Side-chain replacements in an antibody Fv against a MaoC-like protein

The binder, an antibody Fv, covers a patch of strands and adjoining loops on a MaoC-like domain-containing protein from Nocardiaceae. On this surface, valines and alanines lie among arginines and acidic residues.

Target sequence: MTVQLPEVRLPLTFQRLIMSAGASRDFAPAHIDPDAARAGGAPGAYADVMFVLAMFERCVGEWAGGRGTLQSLDGITLHGFVLAGEDVVVRGVVTQECDTSTTVDLVLVQAADRRAASATAVVRWEGA

Starting binder sequence: VH: QVQLQQSDAELVKPGASVKISCKASGYTFTDYFMHWVKQKPEQGLEWIGYIDPDTGYTKYNEKFKGKATLTADKSSSTAYMQLNSLTSEDSAVYFCKMGGKDYWGQGTTLTVSS VL: DIVMTQSQKFMSTSLGNRVSVTCKASQNISNDLAWFQQKPGQSPKTLIYSASNRQSGVPDRFTGSGSGTDFTLTINNVQSEDLAEYFCQQKYSAPLTFGGGTKLEIK

The two are predicted to dock like this:
Amino acid sequence: MTVQLPEVRLPLTFQRLIMSAGASRDFAPAHIDPDAARAGGAPGAYADVMFVLAMFERCVGEWAGGRGTLQSLDGITLHGFVLAGEDVVVRGVVTQECDTSTTVDLVLVQAADRRAASATAVVRWEGA
Amino acid sequence: QVQLQQSDAELVKPGASVKISCKASGYTFTDYFMHWVKQKPEQGLEWIGYIDPDTGYTKYNEKFKGKATLTADKSSSTAYMQLNSLTSEDSAVYFCKMGGKDYWGQGTTLTVSS
Amino acid sequence: DIVMTQSQKFMSTSLGNRVSVTCKASQNISNDLAWFQQKPGQSPKTLIYSASNRQSGVPDRFTGSGSGTDFTLTINNVQSEDLAEYFCQQKYSAPLTFGGGTKLEIK
């Protein structure tokens, strides 16, 4: 059996999307205007990559707690849109364990099975 | 074109195990989750679980934990479902279903008979 | 477990009519709802994803609406090939449960 991290779930409201755009200073119309996003071919307004990175960091941080730190987050890939109006769920699977570090494959999904983003995290453990 | 080709119908005795295959073609196998669904005649559909073939991540309906085991082989683009300790209650048509775009396999009929 | 209820098990209509198939979730599921069509002897086919988005190749006469707990699949201008059973499925939280189905008959 593979080791799976606890899931992180967050409702992605339009308000939360606007706040993310403000925090990252990415006000591209598709992130703040559903009609502009649709004109560009998306189903609706969607989050930027900085939101995705923050969610991956949260998932690892909640799992590692004070015992470890996120050393790197590599291979960040956007497979589709991260849409307002649906919950964001981040999941992780441990793929490699070394004496001082653990490698985790992360995925961000919506609607249970719609893969929107992925990355690989390395966690360094305290006291190693 | 997307195709999900499932293995042939199975007739087995109670207590046995069976492994149903679902071979995917026409898309990148690791980009989509693979679901498994049970359908009994004149009854509804039951979700068994899914596997992310890229990472091996699985999620199961609690009802099927210990009954079903989901695996995937990237090199052959094939997902598998093993059903253990079979009883007559396991007699059904089993479907694989591609996540995202929701293409369905043709179904595999399992008959458990003493 | 999230219970998906399709209160009408059977519906009968005439060609050209408009019918509505309903699906109620036992809790808020956002827009994480799909509609499937299953014709006799066939595998299910996806009609609607994310509550209101039509799948590629599905005729415009199929529309999905609703959010939260109450969802509707509307079939306008019913055609003879719409003789099928219609299921909803929530994709919000495992187990990803289906509704009990609604069989549509054409007079």
């Amino acid at each position: 059996m593979t080791v799976q991290l606890p899931e992180v779930r967050l409702p992605l409201t339009f308000q939360r999307l606007i706040m993310s755009a403000g925090a990252s200073r990415d006000f591209a119309p598709a992130h703040i205007d559903p009609d502009a996003a649709r004109a560009g071919g998306a189903p609706g307004a969607y989050a930027d990559v900085m939101f995705v990175l923050a969610m991956f960091e949260r998932c690892v941080g909640e799992w590692a707690g004070g015992r470890g730190t996120l050393q790197s987050l590599d291979g960040i890939t956007l497979h589709g849109f991260v849409l307002a109006g649906e919950d964001v769920v981040v999941r992780g699977v441990v793929t490699q364990e070394c004496d001082t570090s653990t490698t985790v494959d992360l995925v961000l999904v919506q609607a249970a099975d719609r893969r929107a983003a992925s990355a690989t995290a390395v966690v360094r453990w305290e006291g190693a | 074109q997307v195709q999900l080709q499932q293995s042939d119908a199975e007739l087995v005795k109670p207590g046995a195990s069976v492994k149903i295959s679902c071979k995917a073609s026409g898309y990148t196998f690791t980009d989509y989750f693979m679901h498994w669904v049970k359908q009994k005649p004149e009854q509804g559909l039951e979700w068994i679980g899914y596997i992310d073939p890229d990472t091996g991540y699985t999620k199961y309906n609690e009802k099927f934990k210990g009954k079903a085991t989901l695996t995937a082989d990237k090199s052959s683009s094939t997902a598998y479902m093993q059903l253990n300790s079979l009883t007559s209650e396991d007699s059904a048509v089993y479907f694989c279903k591609m996540g995202g775009k929701d293409y369905w396999g043709q179904g595999t009929t399992l008959t458990v008979s003493s | 477990d999230i219970v998906m209820t399709q209160s009408q098990k059977f519906m009968s209509t005439s060609l050209g009519n408009r019918v509505s198939v309903t699906c109620k979730a036992s809790q808020n599921i956002s827009n994480d709802l799909a509609w499937f069509q299953q014709k006799p002897g066939q595998s299910p086919k996806t009609l609607i994803y994310s509550a209101s988005n039509r799948q590629s190749g599905v005729p415009d006469r199929f529309t999905g609406s609703g959010s939260g707990t109450d969802f509707t699949l509307t079939i306008n201008n019913v055609q003879s090939e719409d003789l099928a059973e219609y299921f909803c499925q929530q994709k919000y939280s495992a187990p990803l449960t289906f509704g009990g189905g609604t069989k549509l008959e054409i007079k």

Residues are numbered sequentially along each chain, not by an antibody scheme. At the start, the heavy chain contacts target Q4, E7, R91, V93, V109, D113 and R115, while the light chain meets target R9, E86, D87 and A111 through R114. All structures and binding effects described here are computed, and none is measured experimentally.

(1) The first variant replaces F with L at heavy-chain position 33, in CDR-H1, and predicted affinity decreases. In the parent sequence, meaning the best design so far, the phenyl ring lies against target V109, D113 and R115. With leucine, the complex cannot be modelled reliably. The branched side chain may fit this partly polar site poorly, and F is retained.

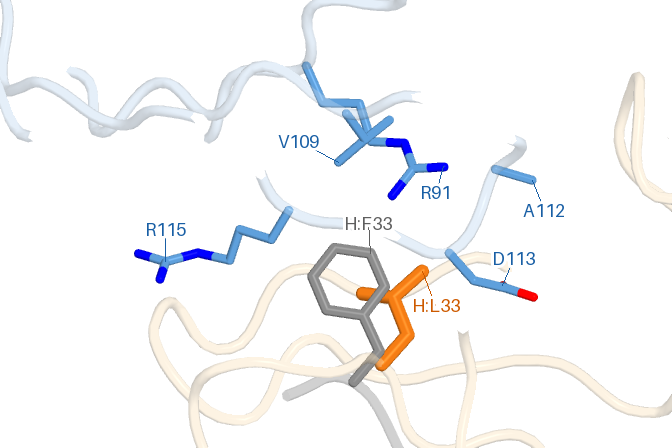
F (gray) to L (orange) at heavy-chain position 33, with target residues including V109, D113 and R115 in blue. Here and below, any dashes link polar atoms that lie close in one sampled model; the discussion ignores those that don't recur across predictions.

(2) Combining F to L at heavy-chain position 33 with D to L at heavy-chain position 54, in CDR-H2, gives a variant that is inferior by the score. The parent aspartate only grazes target R115, and the variant has no dependable binding geometry. Since L33 is unfavorable alone, the effect of losing this acidic group remains unclear.

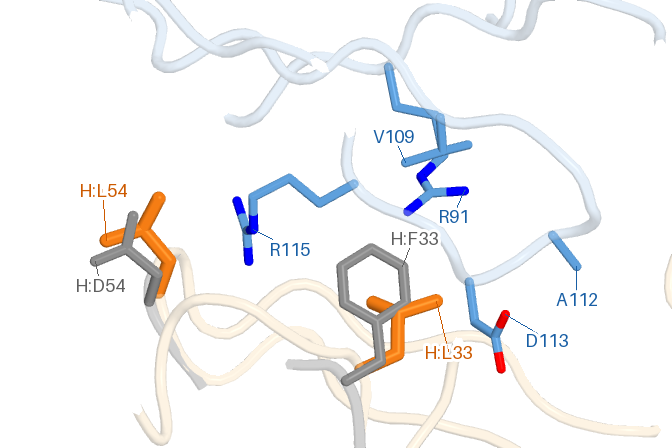
F to L at heavy-chain position 33 and D to L at 54, overlaid on the parent pose near target V109, D113 and R115.

(3) With G to Q at heavy-chain position 100, in CDR-H3, predicted binding is stronger. Glycine makes only marginal contact with target D113, whereas glutamine forms a backbone hydrogen bond to it and rests against target R114. Elsewhere, heavy-chain T58 gains a hydrogen bond to target Q4, and light-chain contacts with target R9, E86 and A111 are lost. A neutral polar side chain plausibly fills unused space beside the charged residues. Q100 joins the parent sequence.

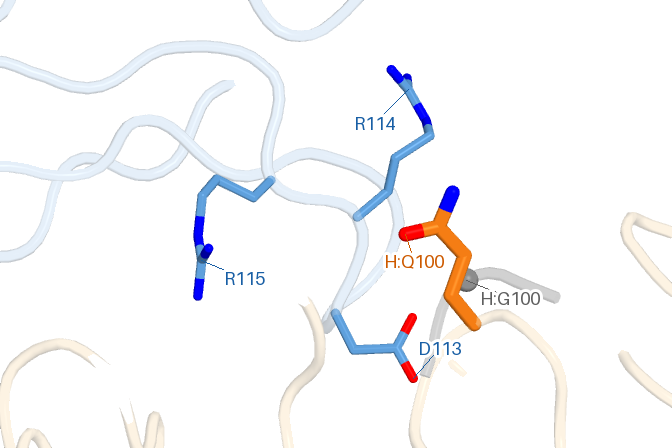
G to Q at heavy-chain position 100, with target D113, R114 and R115.

(4) Changing Q to R at heavy-chain position 100 sharply decreases predicted affinity. Glutamine engages target D113 and R114, but the arginine variant cannot be placed with confidence. Although arginine could in principle pair with D113, its length and its charge near target R114 and R115 may outweigh that attraction. Q100 stays.

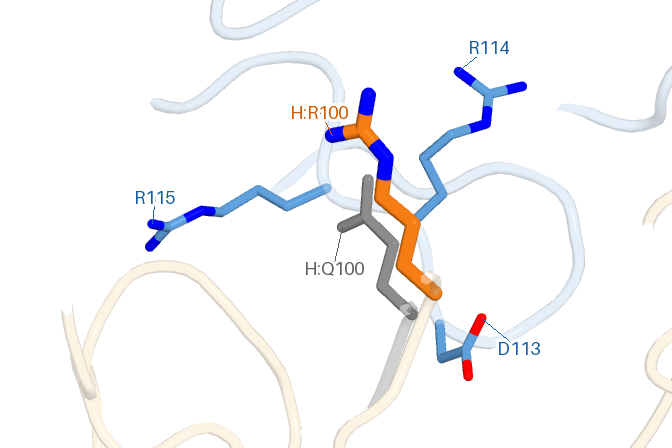
Q to R at heavy-chain position 100, with target D113, R114 and R115.

(5) The replacement of L with S at light-chain position 96, in CDR-L3, is predicted to be very harmful. Leucine makes a nonpolar contact with target A112, and no reliable complex emerges with serine. A small hydroxyl side chain probably cannot cover the alanine in the same way.

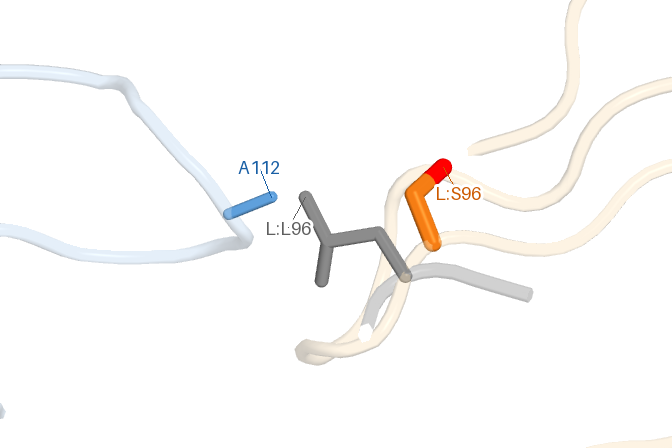
L to S at light-chain position 96, with target A112.

(6) A variant carrying F to Y at heavy-chain position 33 and Y to E at heavy-chain position 57, in CDR-H2, is expected to be a much weaker binder. In the parent sequence, F33 lies against target V109 and D113, while Y57 rests on target Q4 and R91 and hydrogen-bonds to target E7. The variant's own contacts are uncertain, and this comparison cannot divide the loss between the replacements.

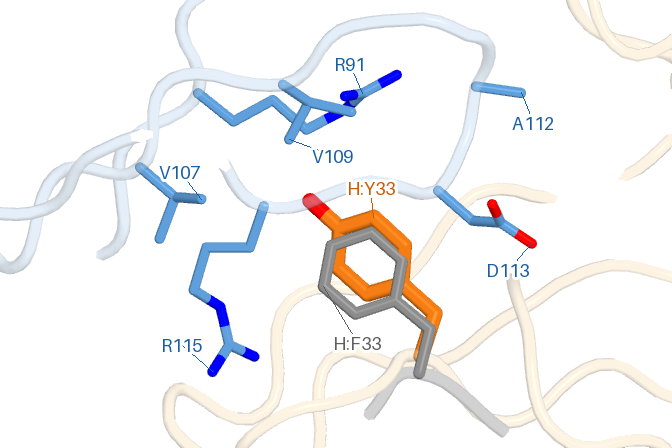
F to Y at heavy-chain position 33, overlaid on the parent pose near target V109, D113 and R115.

(7) When Y to E at heavy-chain position 57 is made alone, predicted binding is much weaker. No trustworthy pose results, but glutamate presumably gives up the ring's packing on target Q4 and R91 and brings negative charge toward target E7. This replacement could account for the preceding result, leaving the effect of heavy-chain Y33 unknown.

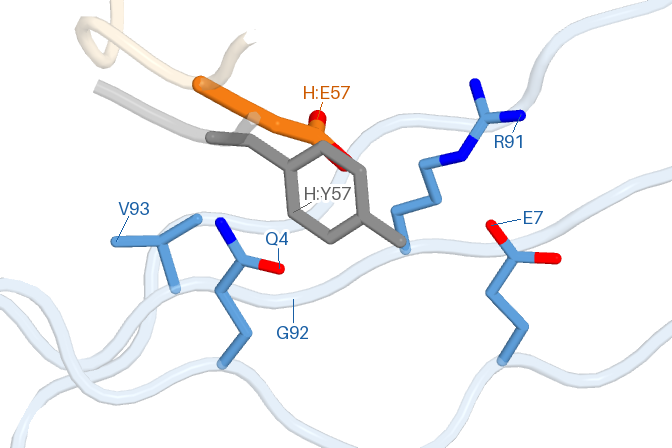
Y to E at heavy-chain position 57, with target Q4, E7 and R91.

(8) Predicted affinity decreases with Y to L at light-chain position 92, in CDR-L3. Tyrosine makes a backbone hydrogen bond to target R9 and both packs against and hydrogen-bonds to target D87. Leucine, lacking the ring and hydroxyl, only brushes these residues and target A112. The salt bridge from light-chain K91 to target D113 also disappears, which may add to the cost.

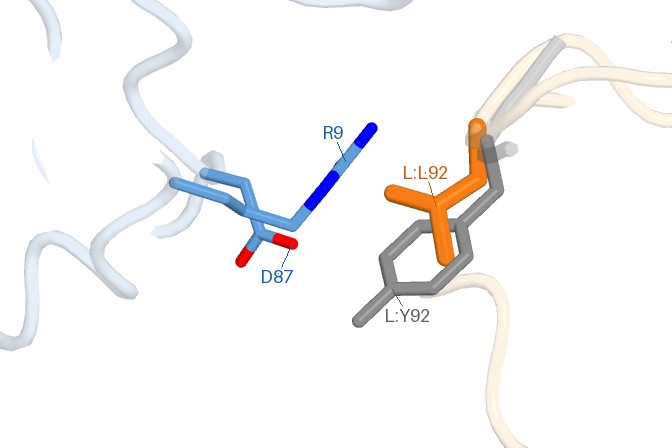
Y to L at light-chain position 92, with target R9 and D87.

(9) The variant with G to R at heavy-chain position 99, in CDR-H3, and L to M at light-chain position 96 is far inferior by the score. The parent glycine lightly touches target D113 and the leucine covers target A112; the variant yields no credible pose. Crowding by arginine or altered packing by methionine could be responsible, but neither is isolated.

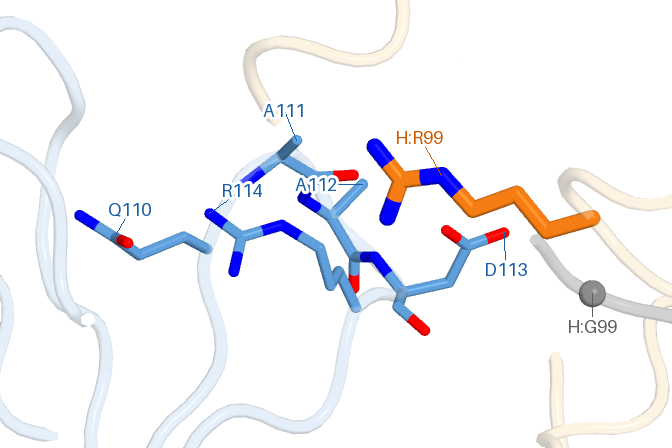
G to R at heavy-chain position 99, overlaid on the parent pose near target A112, D113 and R114.

(10) Replacing D with M at heavy-chain position 52, in CDR-H2, is predicted to be harmful. A salt bridge to target R115 gives way to nonpolar contact with target V107. Heavy-chain D31 and D54 form new salt bridges to R115, but these gains apparently do not compensate. D52 is kept.

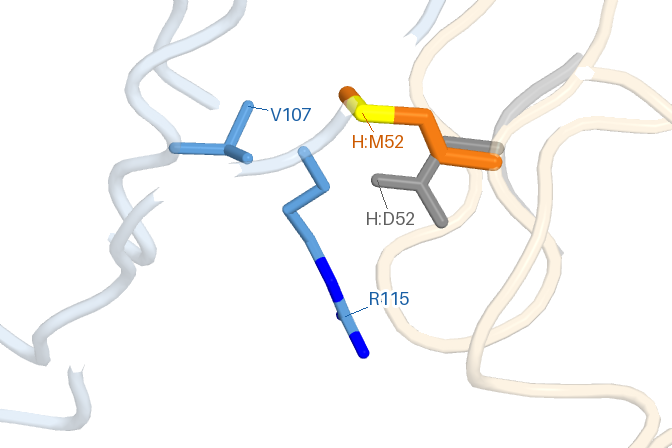
D to M at heavy-chain position 52, with target V107 and R115.

(11) With Y to I at heavy-chain position 57, the Fv is expected to be a far weaker binder. Its placement on the target is unresolved. As neither glutamate nor a nonpolar isoleucine substitutes for tyrosine, the site seems to favor a flat ring against target Q4 and R91, perhaps aided by the hydrogen bond to target E7.

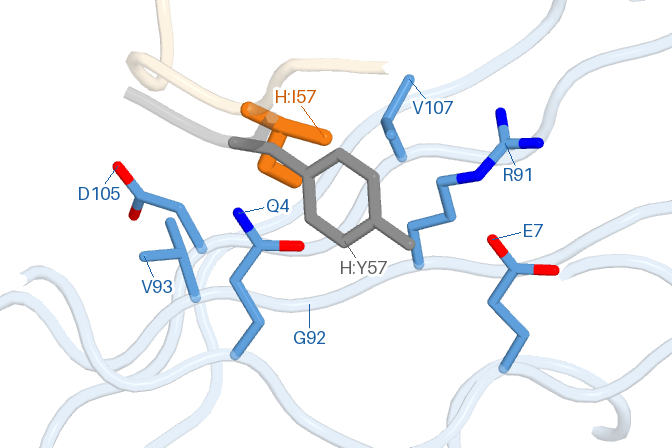
Y to I at heavy-chain position 57, with target Q4, E7, R91 and V93.

(12) For T to I at heavy-chain position 55, in CDR-H2, predicted affinity increases. Threonine contacts target V93 and D105; isoleucine keeps both and also reaches target V107. The larger nonpolar side chain, still beta-branched, probably suits these strand valines. Among other changes, heavy-chain Y50 gains a hydrogen bond to the backbone of target A112, and light-chain Y92 releases target D87. I55 enters the parent sequence.

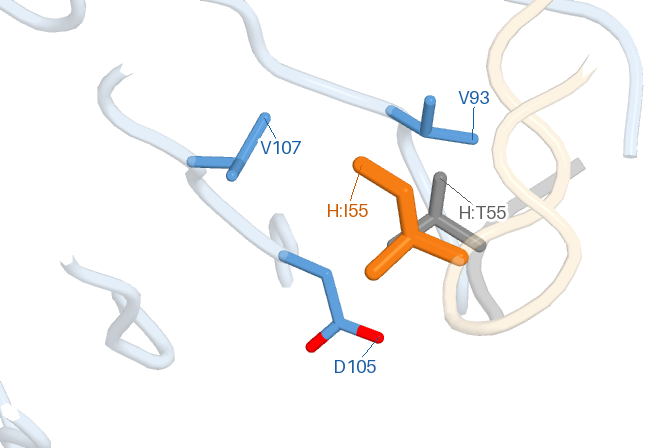
T to I at heavy-chain position 55, with target V93, D105 and V107.

(13) Predicted binding is much weaker after H to K at heavy-chain position 35, in CDR-H1. Histidine sits against target D113 and hydrogen-bonds to it, while the lysine variant has no well-defined pose. Lysine offers a complementary charge, so the result suggests that shape and hydrogen-bond geometry matter more here.

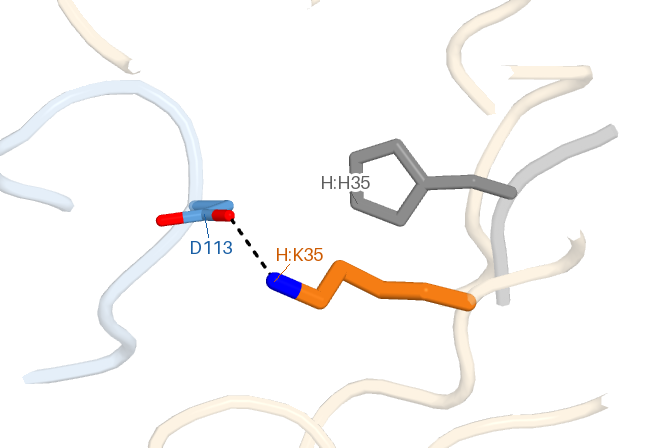
H to K at heavy-chain position 35, with target D113.

(14) The replacement of D with N at light-chain position 32, in CDR-L1, is predicted to be harmless, with no clear gain. Aspartate contacts target A111 but lies near the like charge of target E86. Asparagine only skims E86 and no longer packs against A111, so relieved repulsion and lost packing may cancel. The parent sequence keeps D32.

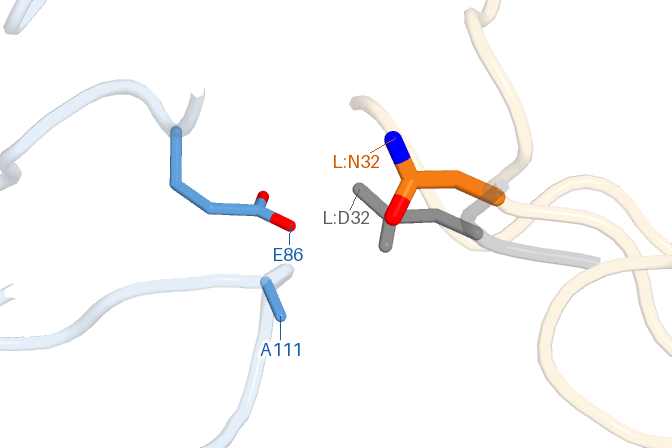
D to N at light-chain position 32, with target E86 and A111.

(15) With F to T at heavy-chain position 33 and S to I at light-chain position 93, in CDR-L3, predicted affinity increases greatly. Where phenylalanine lies against target V109 and D113, threonine contacts D113 and hydrogen-bonds to it through both backbone and side chain. Light-chain S93 scarcely reaches target R9, and I93 makes no consistent contact. The Fv also shifts: heavy-chain T30 and D31 gain hydrogen bonds to target R115, and D31 replaces heavy-chain D52 in a salt bridge with it. Heavy-chain H35 loses packing on target D113, and heavy-chain Y50 its bond to target A112. The contacts suggest that the smaller threonine lets CDR-H1 approach more closely, but neither replacement is tested alone. Both are carried forward.

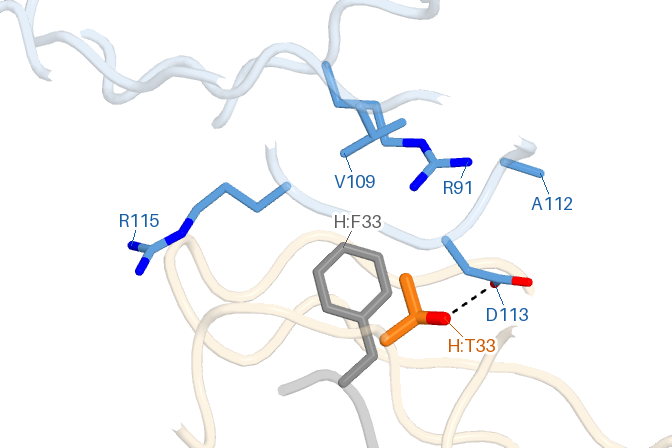
F to T at heavy-chain position 33, with target V109, D113 and R115.

The best design overall is variant 15, which carries heavy-chain T33, I55 and Q100 and light-chain I93. It is far superior to the start by the score, and its interface is modelled with confidence.

Final binder sequence: VH: QVQLQQSDAELVKPGASVKISCKASGYTFTDYTMHWVKQKPEQGLEWIGYIDPDIGYTKYNEKFKGKATLTADKSSSTAYMQLNSLTSEDSAVYFCKMGQKDYWGQGTTLTVSS VL: DIVMTQSQKFMSTSLGNRVSVTCKASQNISNDLAWFQQKPGQSPKTLIYSASNRQSGVPDRFTGSGSGTDFTLTINNVQSEDLAEYFCQQKYIAPLTFGGGTKLEIK

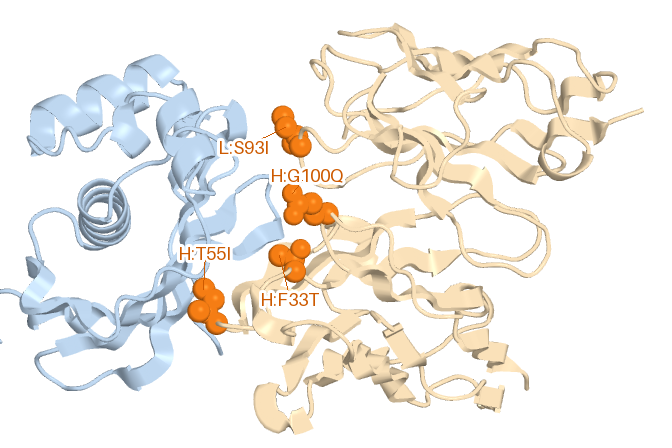
The final complex, with the target in pale blue, the binder in pale orange and side chains that differ from the start as orange spheres.

The predictions favor an interface carried by the heavy chain. Around target D113, they favor neutral hydrogen-bonding residues: heavy-chain H35, Q100 and probably T33. Target R115 is best met by acidic and polar partners, in the final model heavy-chain D31, D54 and T30. The strand surface at target V93 and V107 suits a branched nonpolar residue at heavy-chain position 55, and target Q4 and R91 suit tyrosine at heavy-chain position 57. Light-chain Y92 and L96 are preferred over the alternatives tried, although neither is prominent in the final interface.

The predictions disfavor lysine at heavy-chain position 35 and arginine at 100, despite the nearby target aspartate. They also disfavor leucine at heavy-chain position 33, methionine in place of the acid at 52, and loss of the ring at 57.